The target is the bacterial protein KorC.

Target sequence: MTNDANIRLECLKPAERWTQPTGEEVREVLRLAGFSGSKAAKALGLGAKGDRTIRRWIGEDTPIPYATWAILCDLAGLGVIWKED

Starting nanobody, numbered sequentially along the chain: EVQLLESGGGEVQPGGSLRLSCAASGFTSFSRAVSWYRQAPGKQREWVSTIFYKGNTLYAESVKGRFTISRDNAKNTLYLQMSSLRAEDTAVYYCATPGPGGGSFYDPNAMAYWGQGTLVTVKP

Co-folded model of the target and the binder:
């Protein structure tokens, strides 16, 4: 297991300059946070079918919302991406 | 009084390797993200790599696979191992960190503290 984050920099920007992550990047942020799909669903408050929602983001059936992605980035230790200086 | 001091720069042949060091003082055990930046002649300072306080690392695409950022918390020192160096890697290299409130690790304008830089020259 490597500490390298395989996530493009453009996915780590404030919403105005943000690029939608790929499903692989969603899987990567979950790995860095130490989350299974069900643990992530609980942490994000996604409700009864939350792990299916996460699988749909990974499968690229639906795009992950920015705010959800930003929370995952913070939980993964990549910082608070919505803050500007 | 946060202070950062880079060392380890020099001249190297293409394909060669160098290890840069950044000695830090004035904050504990890298309790915040610390980054390497570089500035080539005539160009703006550009982000190279960051190590976050939890130990995760991130790299600019231009250096990914060739450079490795690391730290030694006991020595309060940040490292950049550079391999497969190319002429376009010639630059003054800086370590930098945002202030206590954080900031965009990839934006030089968000950095509150900078070292004085160490020159890396990759011969043509």
């Amino acid at each position: 297991m490597t500490n390298d984050a395989n996530i493009r920099l453009e996915c780590l920007k404030p919403a105005e300059r943000w690029t939608q992550p790929t499903g692989e990047e969603v899987r990567e942020v979950l790995r860095l946070a130490g989350f299974s799909g069900s643990k992530a669903a609980k942490a994000l408050g996604l409700g009864a079918k939350g792990d299916r929602t996460i699988r749909r983001w990974i499968g690229e059936d639906t795009p992950i919302p920015y705010a959800t992605w930003a929370i995952l980035c913070d939980l993964a230790g990549l910082g608070v991406i919505w803050k500007e200086d | 009084e946060v202070q950062l001091l880079e060392s380890g720069g020099g001249e190297v042949q293409p394909g060669g390797s160098l290890r840069l060091s950044c000695a830090a003082s004035g904050f504990t055990s890298f309790s915040r993200a610390v980054s390497w930046y570089r500035q080539a002649p005539g160009k703006q300072r550009e982000w190279v790599s960051t190590i976050f306080y939890k130990g995760n690392t991130l790299y600019a695409e231009s250096v990914k696979g060739r450079f490795t950022i690391s730290r030694d918390n006991a020595k309060n020192t940040l490292y950049l191992q550079m391999s497969s160096l190319r002429a376009e890697d010639t630059a003054v290299y800086y370590c930098a960190t945002p202030g206590p409130g954080g900031g965009s690790f990839y934006d030089p304008n968000a950095m509150a503290y900078w070292g004085q830089g160490t020159l890396v020259t990759v011969k043509p």

All structures and changes in binding described here are computed predictions, not measurements.

## Position 103

What does glutamine in place of Gly103, in the nanobody's CDR3, do?

Prediction: The variant ranks higher than the starting design. Glycine only grazes KorC's Asp85, whereas glutamine rests against the target's Val80 and Lys83 and hydrogen-bonds to Asp85 through its backbone. These gains seem to outweigh a lost hydrogen bond between the binder's Gly101 backbone and Lys83. This variant becomes the parent, the design on which further substitutions are made.

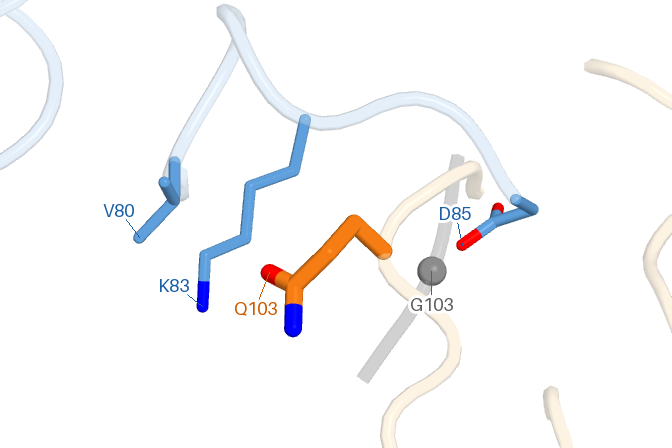
Glutamine (orange) in place of Gly103 (gray), with KorC's Val80, Lys83 and Asp85 in blue. These views use one predicted model apiece and draw its polar contacts as dashes; the description keeps to bonds found in a majority of the models.

## Position 59

How does tryptophan in place of Tyr59, in CDR2, fare?

Prediction: Predicted affinity is about the same, so the parent keeps tyrosine. Tryptophan forms a hydrogen bond with KorC's Asp4, which tyrosine hardly reaches, but the added bond brings no evident benefit.

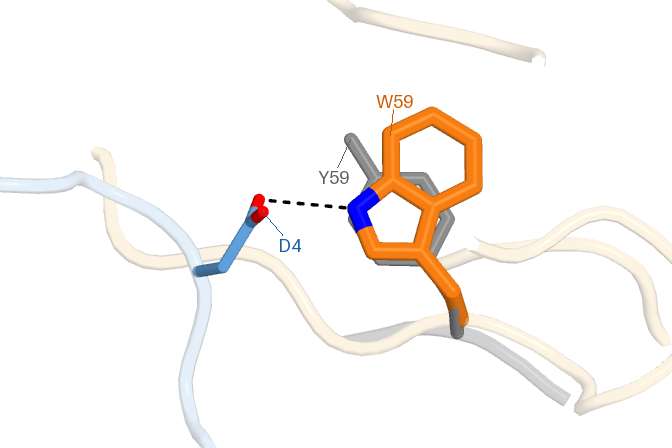
Tryptophan in place of Tyr59, with KorC's Asp4.

## Position 106

What follows from glutamate in place of Tyr106, in CDR3?

Prediction: Predicted affinity falls sharply. Tyrosine lies against KorC's Leu9 and Lys13, while the variant has no reliably modelled pose. Glutamate could in principle pair with the lysine, but the site probably depends on a broad ring covering the nonpolar parts of both side chains.

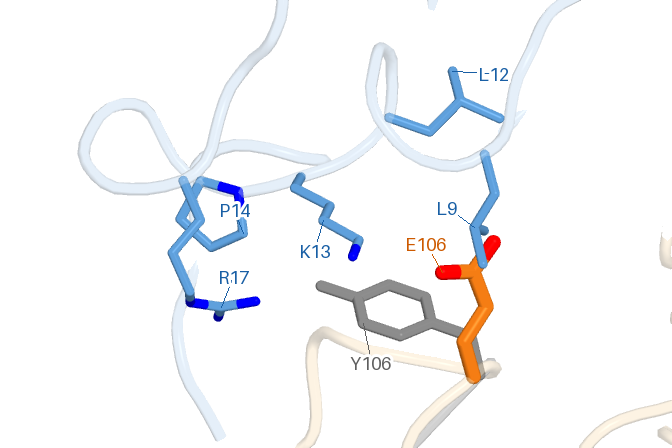
Glutamate in place of Tyr106, overlaid on the parent's pose, with target residues including Leu9 and Lys13.

## Position 101

What is the effect of lysine in place of Gly101, also in CDR3?

Prediction: The variant ranks far lower than the parent. Glycine only brushes KorC's Asp85, and the variant cannot be placed with confidence, so contacts do not explain the drop. The loop may need glycine's small size or backbone freedom.

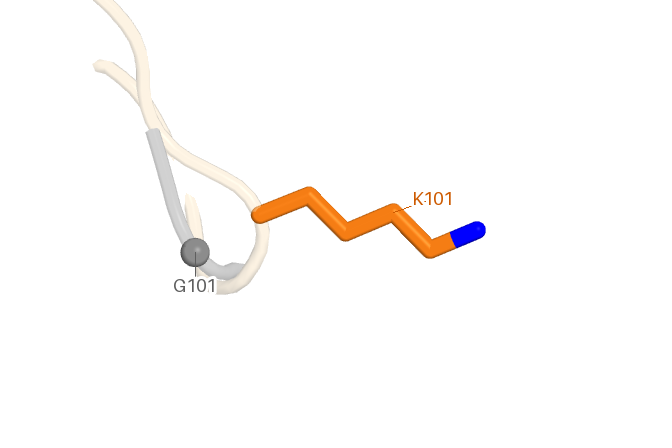
Lysine in place of Gly101, overlaid on the parent's pose, with no target residue near enough to draw.

## Position 54

How does asparagine in place of Lys54, in CDR2, compare?

Prediction: Predicted affinity is lower. Lysine hydrogen-bonds to the backbone of KorC's Leu75, in a helix, and leans on Gly77 in the adjoining loop. The variant's pose is uncertain, but asparagine may be too short to make the same contacts.

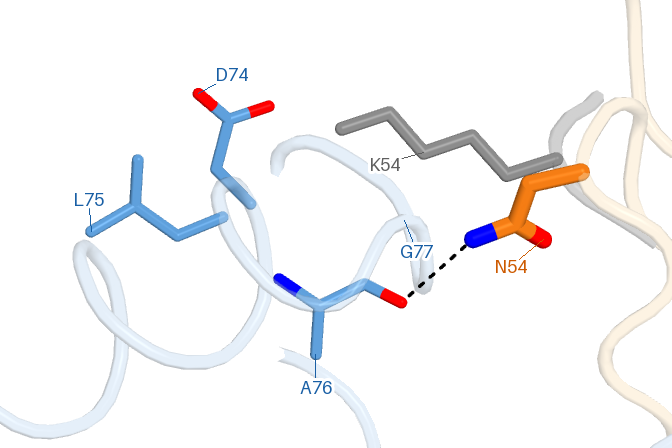
Asparagine in place of Lys54, with KorC's Asp74, Leu75, Ala76 and Gly77.

## Position 58

What happens with isoleucine in place of Leu58, in CDR2?

Prediction: The substitution is predicted to impair binding severely. Leucine nestles against KorC's Ala5 and Leu12, and no dependable pose emerges with isoleucine. The two are equal in size and both nonpolar, which points to shape: isoleucine branches closer to the backbone.

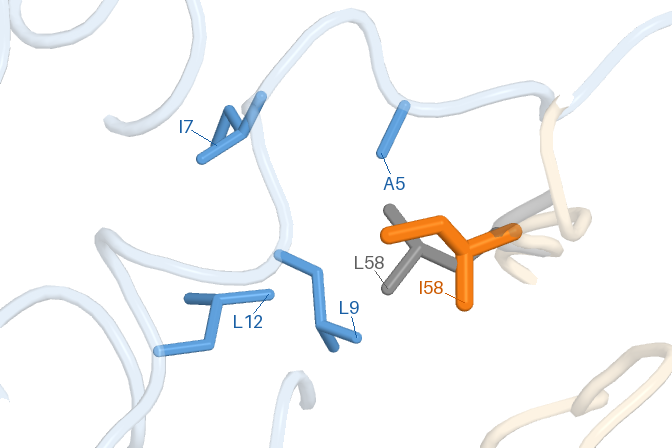
Isoleucine in place of Leu58, with KorC's Ala5, Ile7, Leu9 and Leu12.

## Position 106 again

What about asparagine in place of Tyr106?

Prediction: Predicted affinity is far lower, and the binding geometry is unresolved. A small amide probably cannot cover KorC's Leu9 and Lys13 as the ring does. Since asparagine is neutral, charge alone is unlikely to explain the earlier glutamate result.

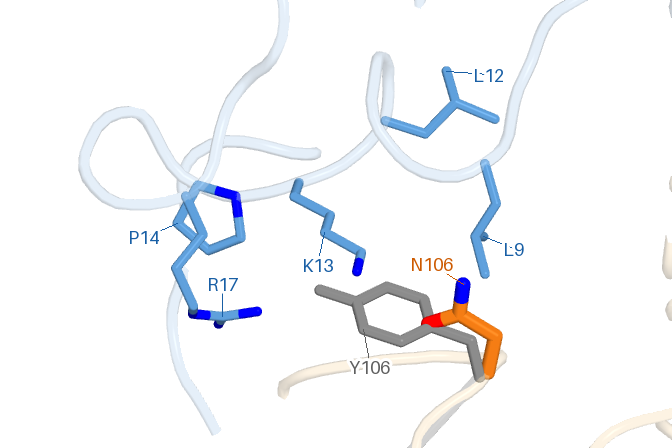
Asparagine in place of Tyr106, overlaid on the parent's pose, with target residues including Leu9 and Lys13.

## Position 58 again

How does the design respond to valine in place of Leu58?

Prediction: It ranks much lower, with no trustworthy pose. Valine shares isoleucine's early branch and is shorter than leucine. Both results suggest that reaching KorC's Ala5 and Leu12 takes leucine's particular shape as well as its nonpolar character.

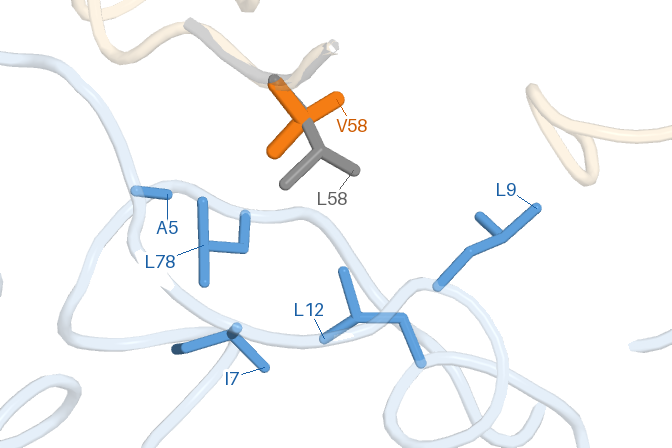
Valine in place of Leu58, overlaid on the parent's pose, with target residues including Ala5 and Leu12.

## Position 53

What does isoleucine in place of Tyr53, in CDR2, do?

Prediction: Predicted affinity rises, and this variant becomes the parent. Neither residue makes lasting contact with KorC, so the contacts offer no explanation. An indirect effect is possible, since the neighboring binder residues Phe52 and Lys54 both touch the target.

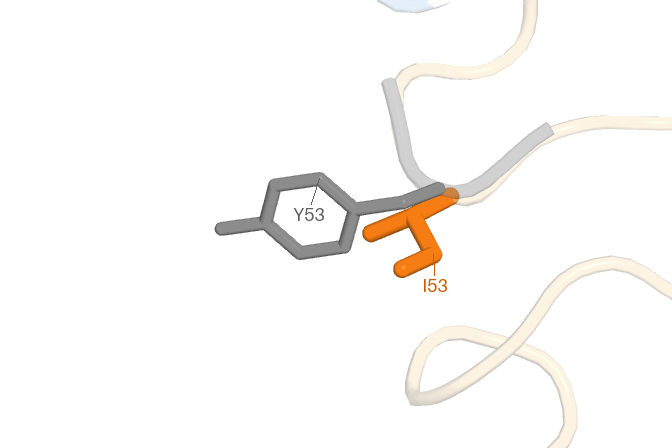
Isoleucine in place of Tyr53, with no target residue near enough to draw.

## Position 30

How does serine in place of Phe30, in CDR1, fare?

Prediction: The substitution is predicted to improve binding and joins Gln103 and Ile53 in the parent. Position 30 has no consistent contact with KorC before or after. Elsewhere, the binder's Ser104 gains a hydrogen bond to the target's Asp85, so trading a bulky ring for a small polar group may let the loops settle differently.

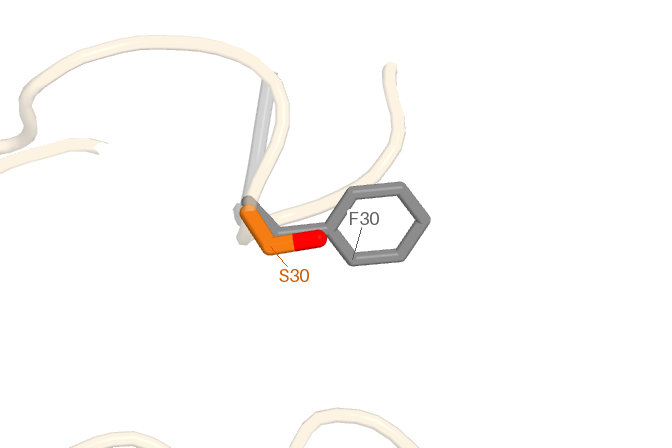
Serine in place of Phe30, with no target residue near enough to draw.

## Position 105

What comes of histidine in place of Phe105, in CDR3?

Prediction: The substitution is predicted to be very harmful. Phenylalanine presses against KorC's Leu9, while the variant's placement is unclear. Histidine keeps a ring, but a smaller, more polar one that probably suits the leucine poorly.

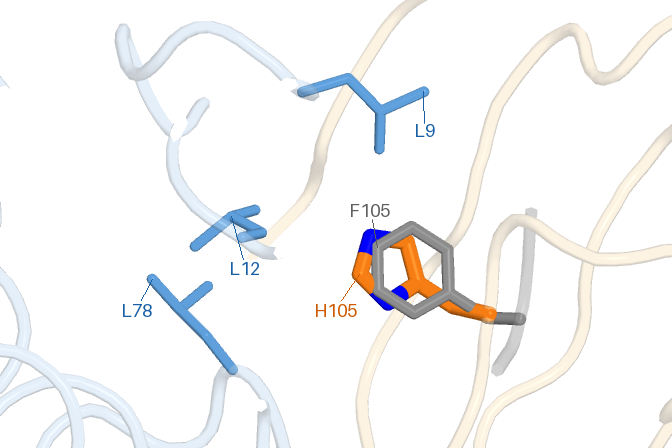
Histidine in place of Phe105, with KorC's Leu9, Leu12 and Leu78.

## Position 103 again

What happens with tryptophan in place of Gln103?

Prediction: Predicted affinity falls steeply. In the current parent, glutamine touches KorC's Val80 and Lys83, hydrogen-bonds to the Val80 backbone, and bonds to Asp85 through its own backbone. Tryptophan keeps only the contact with Lys83. A slender, polar side chain apparently fits this target loop much better than a bulky ring.

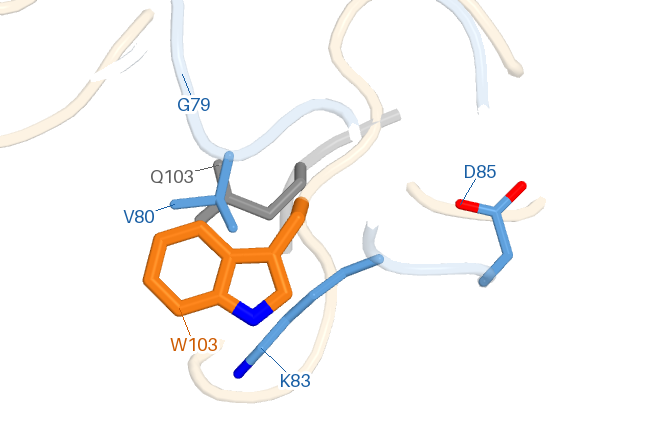
Tryptophan in place of Gln103, with KorC's Gly79, Val80, Lys83 and Asp85.

## Back to position 106

How does lysine in place of Tyr106 compare?

Prediction: This variant ranks far below the parent. No convincing pose replaces the one with tyrosine against KorC's Leu9 and Lys13. Repulsion from Lys13 could contribute, but acidic, neutral and basic replacements all fare badly, making loss of the ring the simpler inference.

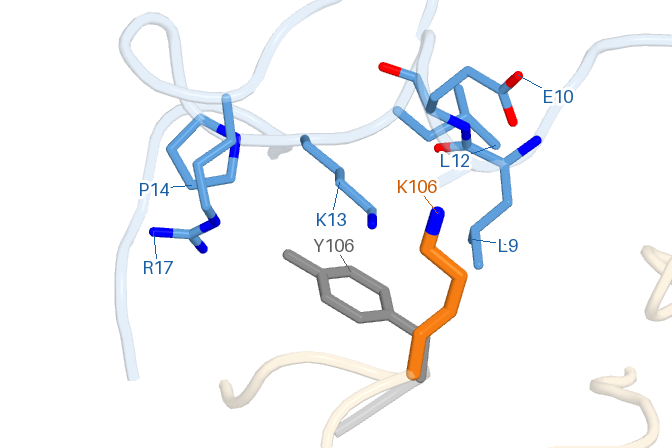
Lysine in place of Tyr106, overlaid on the parent's pose, with target residues including Leu9, Glu10 and Lys13.

## Position 59 again

What does tryptophan in place of Tyr59 do in the current parent?

Prediction: This time predicted affinity is much lower. Where tyrosine skims KorC's Asp4, tryptophan lies against Asn6 and hydrogen-bonds to it through its backbone. The binder's Leu58 gains contact with the target's Leu78, but its Thr57 loses both the backbone pairing with KorC's Asn3 and Ala5 and the hydrogen bond to Asp4. That loss probably drives the drop. The same substitution is predicted to be harmless without Ile53 and Ser30, so its effect appears to depend on the surrounding sequence.

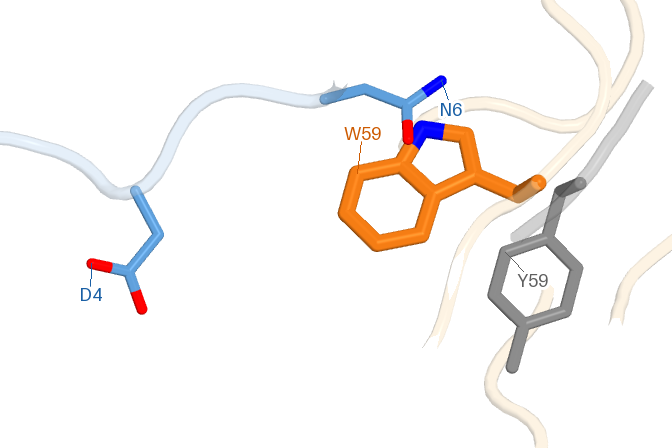
Tryptophan in place of Tyr59, with KorC's Asp4 and Asn6.

## Position 105 again

What is the effect of valine in place of Phe105?

Prediction: Valine is predicted to impair binding greatly, and the pose is left in doubt. It is nonpolar but probably too short to reproduce phenylalanine's contact with KorC's Leu9. Taken with histidine, this suggests that both size and hydrophobicity matter here.

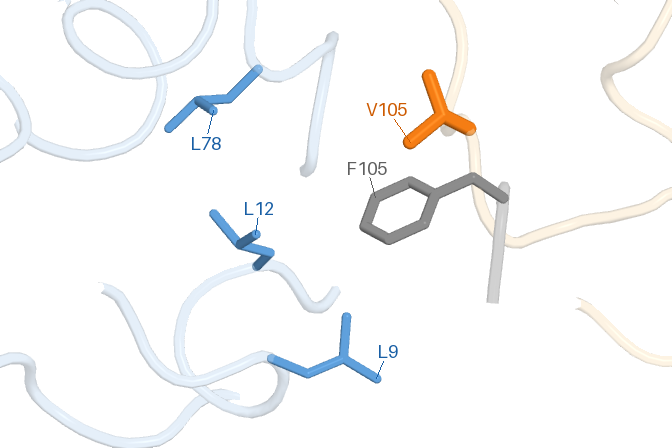
Valine in place of Phe105, with KorC's Leu9, Leu12 and Leu78.

## Position 56

What follows from aspartate in place of Asn56, in CDR2?

Prediction: The variant ranks far lower. Asparagine hydrogen-bonds to the backbone of KorC's Ala76, whereas the variant cannot be reliably positioned. Aspartate has a similar shape but is charged and lacks the amide's hydrogen-bond donor, so it would probably be a poor partner for a backbone carbonyl.

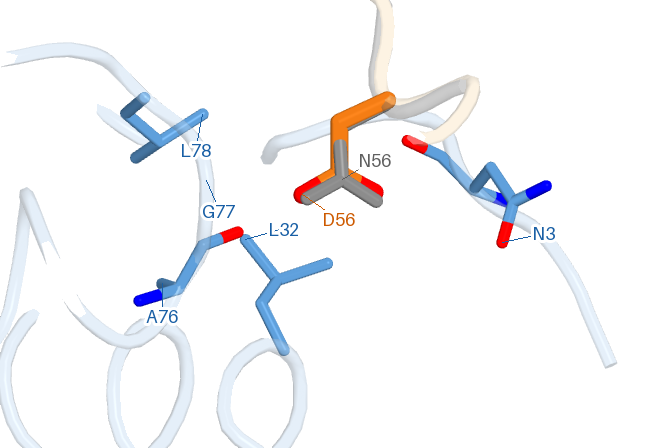
Aspartate in place of Asn56, overlaid on the parent's pose, with target residues including Ala76, Gly77 and Leu78.

## The resulting design

The best design carries serine in place of Phe30, isoleucine in place of Tyr53 and glutamine in place of Gly103. It ranks far higher than the start, and its interface is predicted with moderate confidence.

Final sequence: EVQLLESGGGEVQPGGSLRLSCAASGFTSSSRAVSWYRQAPGKQREWVSTIFIKGNTLYAESVKGRFTISRDNAKNTLYLQMSSLRAEDTAVYYCATPGPGGQSFYDPNAMAYWGQGTLVTVKP

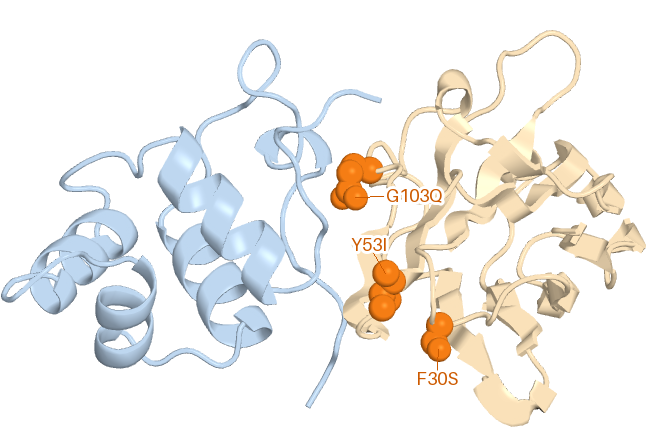
The final complex, with KorC in pale blue, the nanobody in pale orange and the side chains that differ from the start as orange spheres.

## What KorC wants from a binder

Against the target helix bearing Leu9, and nearby Ala5, Leu12 and Lys13, the predictions favor closely fitted nonpolar surfaces: leucine at binder position 58, phenylalanine at 105 and tyrosine at 106. The binder's Trp47 and Phe52, neither of them varied, add contacts with KorC's Leu9 and Leu78, respectively.

Around this patch, they favor polar side chains that meet the target's backbone: asparagine at 56 for Ala76, glutamine at 103 for Val80, and a long lysine at 54 beside Gly77. The binder's Thr57 pairs with KorC's N-terminal segment, and its Ser104 bonds to Asp85 at the other end of the chain. Serine at 30 and isoleucine at 53 are favored without steady contact.

The predictions argue against early branching at 58, smaller or more polar replacements for the rings at 105 and 106, asparagine at 54, aspartate at 56, lysine at 101 and tryptophan at 103. They also disfavor tryptophan at 59 when its new contacts come at the cost of Thr57's hydrogen bonds.